# Shaping a minibinder against a flavin-nucleotide-binding protein-like protein

The surface covered on this flavin-nucleotide-binding protein-like protein spans two helices, a strand and nearby loops, mixing charged side chains with small nonpolar patches. A 94-residue minibinder lays its first two helices across it.

Target sequence: MSERPGMGDVEYTYTRGMDEGAVDERLAGAETGVLALAVGDDAYAIPVAFHREGERVYFRLAVHEGSEKAASLESTARAAFVVYDTAPPDDSWSIVLRGPIRPAERDLDDATINALFTPLRVFDESIESIEPTVYELAIETVTGRTT

Starting binder: SRPLAEAQVKYARLAVARIQEEGLGPGQAHIKRILRRLIRIVRALSGGELPELDELLDKLEAALDSDEDKADEVVEYAEAIADLVYDEFVDPNQ

In silico complex, binder last:
């Protein structure tokens, strides 16, 4: 149960931790999130489609040689992946996953890859010049909050 | 493909349990998304080569897309799909 202070002219809604089942359910029902990478102090964050399988999260990324994304993927010791939803009528919630990211070693055909990942229509990234590559985040920590 | 199939069996059963507890109304939009994603993935796994499974996937999709309350049908089809996916891709030697 969320704590709710009912005082004064301003109503506040407090968050609470999510148990493992709630995290699993929300991740299973989501298709996109924000992947955060770093080169030293230099942060790089991108919205991405994802597929969660056990203790791994998979991303299909179009990565141009020499790009900031390419440098960040090579240099990030520990990535963060954020999934959240604030849209009514559902509770607001957020989940942060942390762990190393690397190219995935799974050999999946194109039909399966396309079924796993929703195309992100909100990006103006061209994949015309580079075939997308599947990356894997190994989950080391999970933090979930909900109202 | 076996880990992917195992995940879909798990998610089908999670969705069934949630629908049996809470029904399939506006507050369960994420449950419908789980099932629609399952349909996409299982169709890719079948490759159009498993007629019984493909028919159940079509029925589940129609039930999810209906304006009527089809919670019982969704449960029935999702359970049948989970059983077939398990038999075909997780433990095919039984």
């Amino acid at each position: 149960m969320s704590e709710r202070p009912g005082m004064g002219d301003v109503e506040y809604t407090y968050t609470r931790g999510m148990d493992e089942g709630a995290v699993d359910e929300r991740l299973a029902g989501a298709e996109t999130g924000v992947l955060a990478l770093a080169v030293g102090d230099d942060a790089y964050a991108i919205p991405v489609a994802f597929h969660r399988e056990g203790e791994r999260v998979y991303f299909r990324l179009a990565v141009h040689e020499g790009s900031e994304k390419a440098a960040s993927l090579e240099s990030t010791a520990r990535a963060a992946f954020v999934v959240y939803d604030t849209a009514p009528p559902d509770d607001s919630w957020s989940i942060v996953l942390r762990g190393p990211i690397r190219p995935a070693e799974r050999d999946l055909d194109d039909a399966t890859i396309n079924a796993l990942f929703t195309p992100l229509r909100v990006f103006d990234e061209s994949i015309e010049s580079i075939e997308p590559t599947v990356y894997e985040l190994a989950i080391e920590t999970v933090t979930g909050r909900t109202t | 493909s076996r880990p992917l199939a195992e995940a879909q069996v798990k998610y089908a059963r999670l969705a069934v349990a949630r629908i049996q507890e809470e029904g399939l109304g506006p507050g369960q939009a994420h449950i419908k998304r789980i099932l629609r994603r399952l349909i996409r993935i299982v169709r890719a796994l079948s490759g159009g080569e498993l007629p019984e499974l493909d028919e159940l996937l079509d029925k589940l999709e129609a039930a999810l897309d209906s304006d009527e309350d089809k919670a019982d049908e969704v449960v029935e089809y999702a359970e049948a799909i989970a059983d077939l996916v398990y038999d075909e891709f997780v433990d095919p030697n039984q």

All structures and effects here come from comparing computer predictions, not from measurements. Each design adds mutations to the baseline, the best binder so far.

## L4I + I31L + D72A

Binding after L4I + I31L + D72A is predicted to be far better than that of the starting baseline. In helix 1, L4 packs against target L116 and hydrogen-bonds through backbone to target E53; I4 loses that bond but reaches both L108 and L116. In helix 2, L31 rests against target E25, which I31 only grazes. Position 72, in helix 4, has no lasting target contact either way.

Binder L14, H30 and R40 also gain contacts, with target D24, R26 and A115 respectively. Closer packing may explain the gain, but no single mutation can take the credit. All three carry forward.

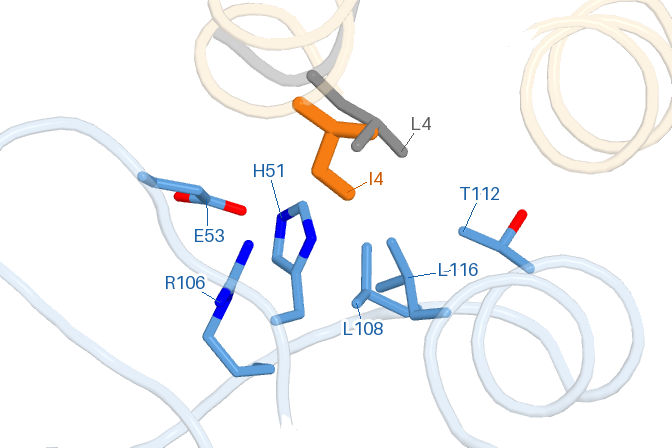
L4I near target L108 and L116, with the old side chain gray, the new one orange and target residues blue. Each close-up shows one of several predicted models, with close polar atoms joined by dashes; the text follows the consensus of the predictions, so the two can differ.

## R18Y + R40Y + L45S

For the binder carrying R18Y + R40Y + L45S, predicted association is strongly disfavored, and no reliable pose emerges. In the baseline, R18 forms a salt bridge with target E25, R40 pairs with E31 and hydrogen-bonds to the A115 backbone, and L45 brushes T112. Tyrosine cannot replace either positive charge, a plausible cause, though the three effects cannot be separated.

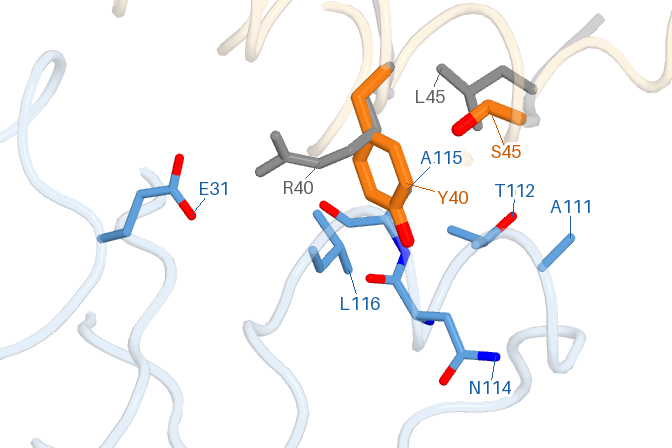
R40Y and L45S overlaid on the baseline pose, near target E31, T112 and A115.

## L14R

Here L14R lowers predicted binding. Binder L14, in helix 1, packs against target D24 and E25. Arginine trades that packing for a salt bridge to D24, while binder R33 gains one to target D85. Even beside acidic residues, a nonpolar side chain lying along their carbon atoms may be worth more than a charge pair.

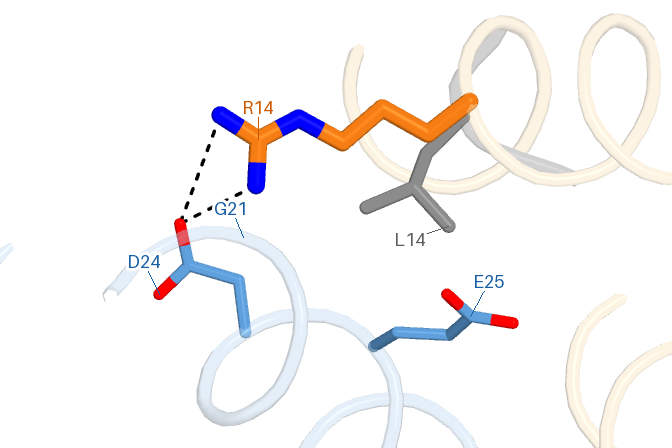
L14R beside target G21, D24 and E25.

## A7W + R18K + H30R

Binding after A7W + R18K + H30R is predicted to be far worse than the baseline's. Binder A7 hardly reaches target R52, whereas W7 packs against G54. K18 preserves the salt bridge to target E25. R30 exchanges histidine's hydrogen bonds to target E25 and R26 for a salt bridge to E25 and added packing on G29, but brings positive charge close to R26. Repulsion or tryptophan's bulk could be responsible.

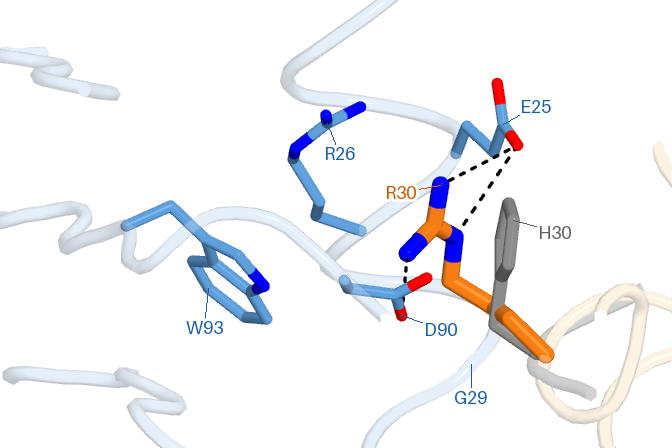
H30R near target E25, R26 and G29.

## L14V + I34V + I41V

For the binder carrying L14V + I34V + I41V, predicted association is disfavored relative to the baseline. Each side chain loses a carbon. V14 no longer holds target D24 and E25, V34 keeps A28 but loses G29, and V41 retains A115 and L116. Binder R37 also gains a salt bridge to target E31 and loses its bond to the F50 backbone. The shorter side chains probably leave gaps.

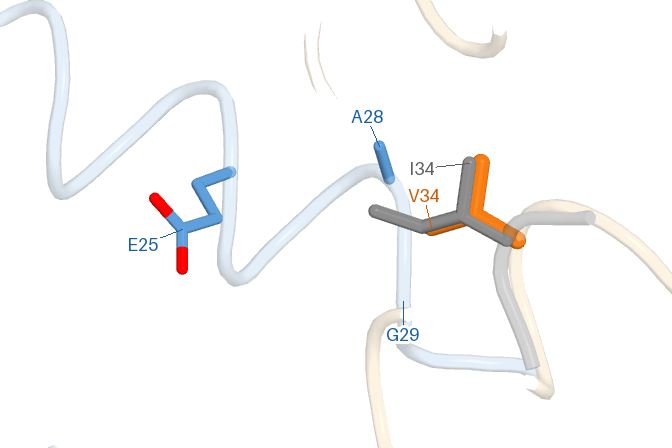
I34V beside target E25, A28 and G29.

## A7V + R18Q + R40D

Here A7V + R18Q + R40D weakens predicted binding. V7 adds packing against target H51 and E53, but Q18 merely rests on E25 without a salt bridge. D40 gives up arginine's links to target E31 and the A115 backbone, and binder R37 loses its bond to target F50. Removing two positive charges from opposite acidic residues likely outweighs the added packing.

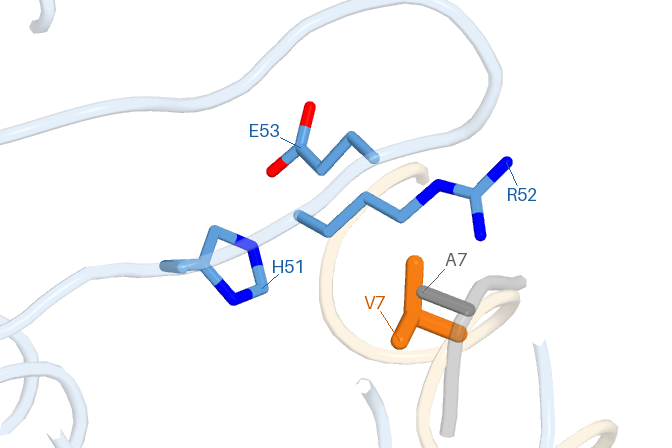
A7V next to target H51, R52 and E53.

## H30Q

Binding after H30Q is expected to be worse than the baseline's. Glutamine, in helix 2, still packs against target E25 and R26 and hydrogen-bonds to E25, but the bond to R26 disappears. Histidine's ring seems better shaped to engage both neighbors.

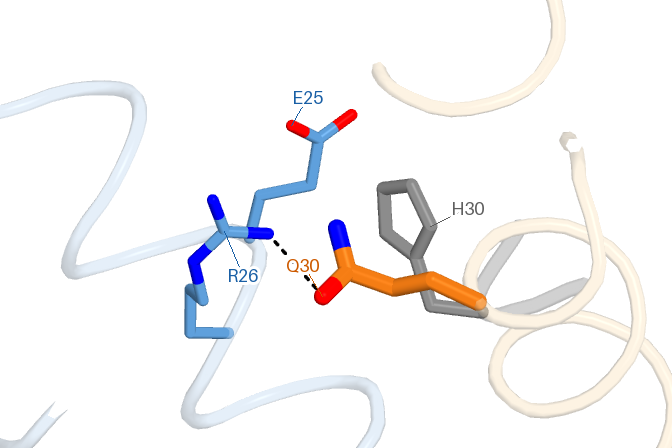
H30Q beside target E25 and R26.

## L14I

For the binder carrying L14I, predicted association is favored over the baseline. Isoleucine keeps leucine's packing on target E25 but loses D24, and binder R37 loses its bonds to the target backbone at F50 and L116. These losses do not explain the gain. Isoleucine keeps leucine's size, unlike valine or arginine, and its branching may fit better. L14I joins the baseline.

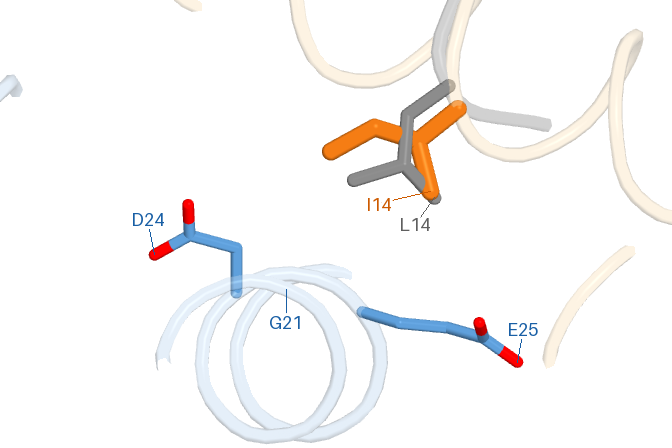
L14I near target G21, D24 and E25.

## L50N

Here L50N keeps predicted binding roughly steady. Binder position 50 lies in a loop, where neither residue makes lasting contact with the target. That probably explains why polarity matters so little, and the baseline keeps leucine.

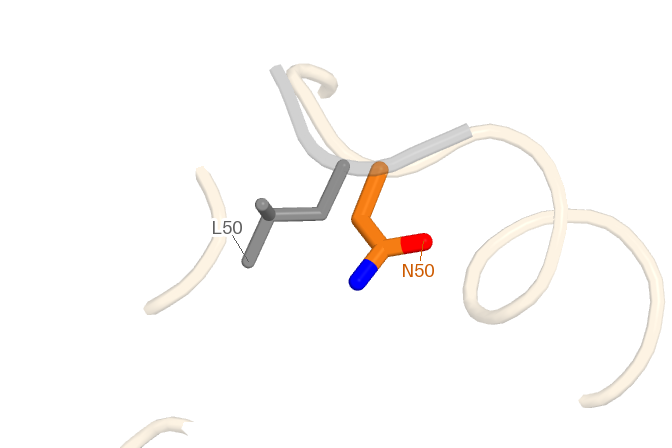
L50N, with no target residue close enough to draw.

## I41F

Binding after I41F is predicted to fall below the baseline's. Binder I41, in helix 2, packs against target A115 and L116, which phenylalanine only skims. Binder I4 also shifts from target L108 to R106, and R33 gains contact with target E31. The ring may be too bulky to settle on this patch.

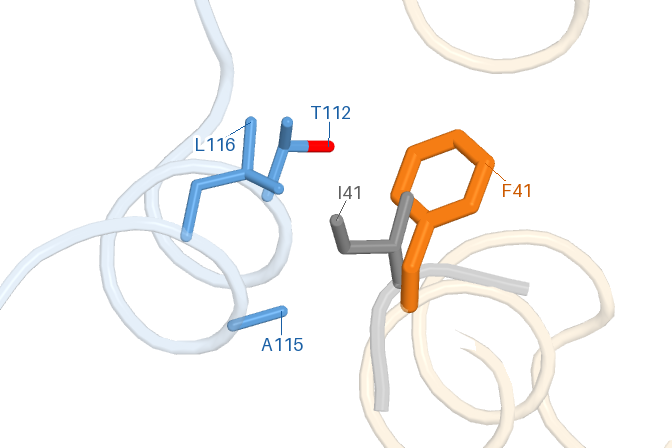
I41F near target T112, A115 and L116.

## I41V

For the binder carrying I41V, predicted association is on par with the baseline. Valine preserves the packing against target A115 and L116, so a compact branched side chain appears sufficient. This suggests that the earlier triple-valine loss arose mainly at positions 14 or 34, although the baseline has since changed. I41 stays.

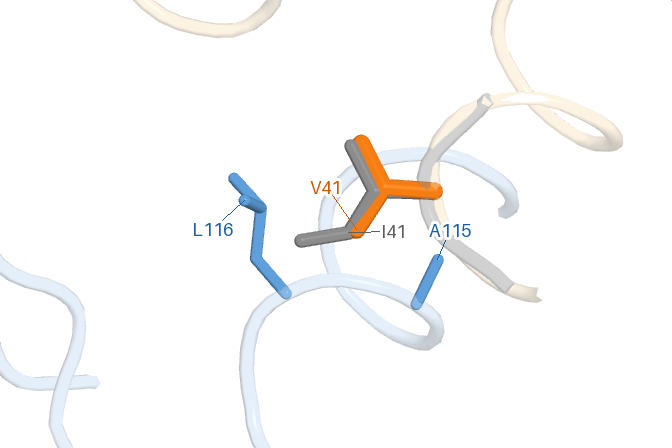
I41V against target A115 and L116.

## Y11N

Here Y11N raises predicted binding. Binder Y11, in helix 1, packs on target A28 and hydrogen-bonds to the R52 backbone; asparagine keeps only the A28 contact. Binder I14 now reaches target D24, while K10 comes near the like-charged target R52. The contacts give no clear explanation, though a smaller residue may let the helix settle closer. Y11N carries forward.

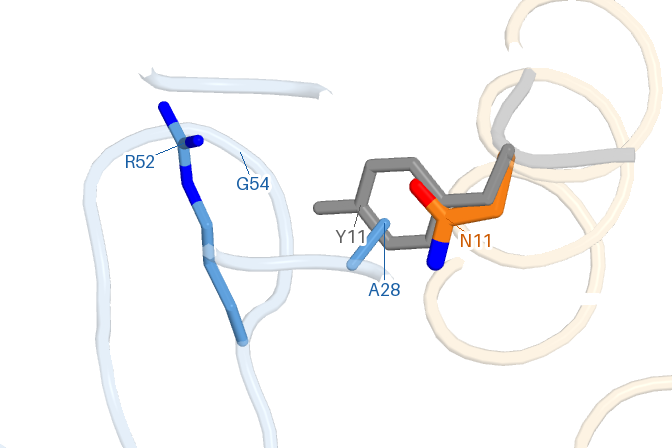
Y11N near target A28, R52 and G54.

## R33Q

Binding after R33Q is predicted to be about level with the baseline's. Binder R33, in helix 2, hydrogen-bonds to the target's G29 backbone. Glutamine instead packs on G29 and bonds to E31, while binder I34 loses its G29 contact. The exchanges seem to balance, and R33 remains.

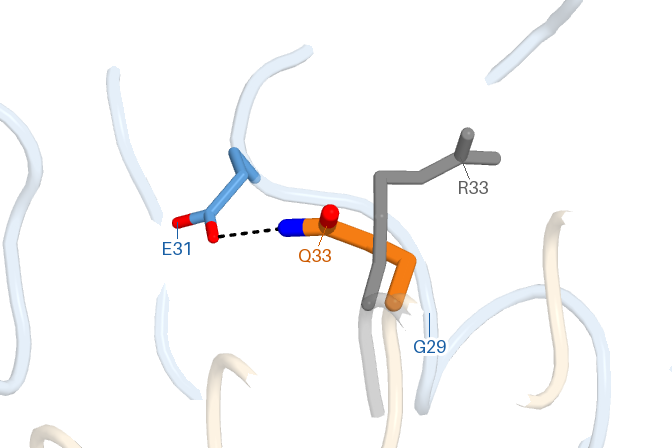
R33Q beside target G29 and E31.

## L45V

For the binder carrying L45V, predicted association roughly matches the baseline. Both side chains make only glancing contact with target T112 from helix 2, so trimming this one probably costs little. The baseline retains L45.

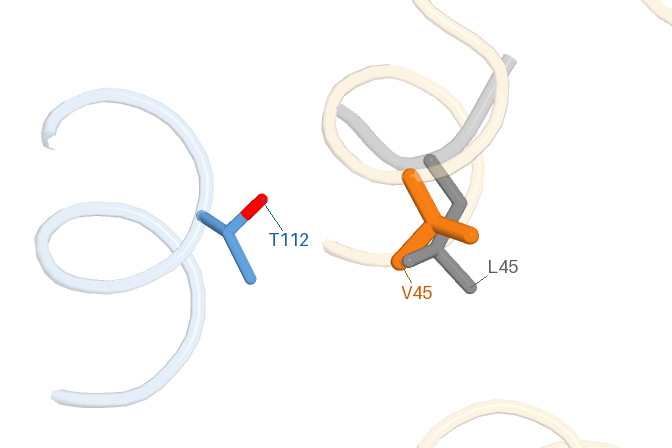
L45V near target T112.

## R37L

Here R37L sharply lowers predicted binding and leaves the pose uncertain. In the baseline, binder R37 extends from helix 2 to form a salt bridge with target E31 and hydrogen bonds to the F50 and L116 backbones. Leucine can make none of these. This arginine appears to be an anchor tying separate target segments to the binder.

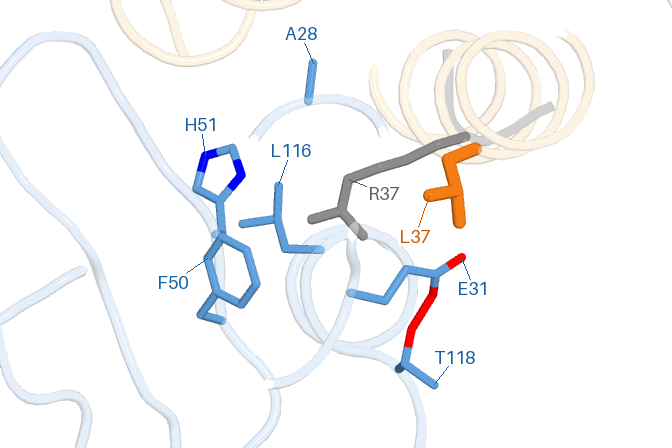
R37L overlaid on the baseline pose, near target E31, F50 and L116.

## I4L

Binding after I4L is expected to be on par with the baseline's. Leucine keeps the packing on target L108 and L116 and adds E53. Binder H30 loses its contacts with target R26, and K10 is no longer close to target R52. I4 stays, but the tolerated reversal hints that I31L or D72A contributed to the first design's gain.

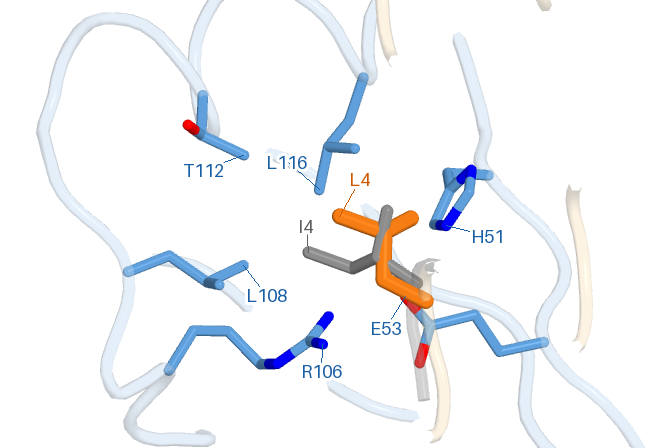
I4L near target E53, L108 and L116.

## What this target wants from a binder

The best design carries L4I + Y11N + L14I + I31L + D72A. It is predicted to bind far better than the starting binder, with a confidently modelled interface.

Final binder: SRPIAEAQVKNARIAVARIQEEGLGPGQAHLKRILRRLIRIVRALSGGELPELDELLDKLEAALDSDEDKAAEVVEYAEAIADLVYDEFVDPNQ

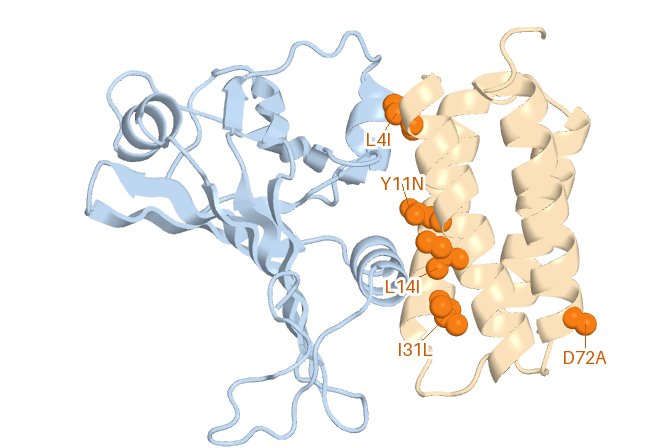
The final complex, with the target pale blue, the binder pale orange and side chains that differ from the start as orange spheres.

The predictions favor arginine at binder position 37, reaching target E31 and nearby backbone, and histidine at 30, engaging target E25 and R26. They also support keeping R18 and R40 opposite target E25 and E31, although these change only in combinations.

Around those polar contacts, the models prefer moderately sized side chains: isoleucine at 14 against target D24 and E25, isoleucine or leucine at 4, and isoleucine or valine at 41, the last two positions covering target L116. Asparagine is favored over tyrosine at 11. L31 and I34 pack along the target helix but are never tested alone, while positions 33, 45 and 50 tolerate the single mutations tried.

The predictions argue against leucine at 37, arginine at 14, glutamine at 30 and phenylalanine at 41, and more tentatively against shortening 14 and 34 together or placing positive charge beside target R26.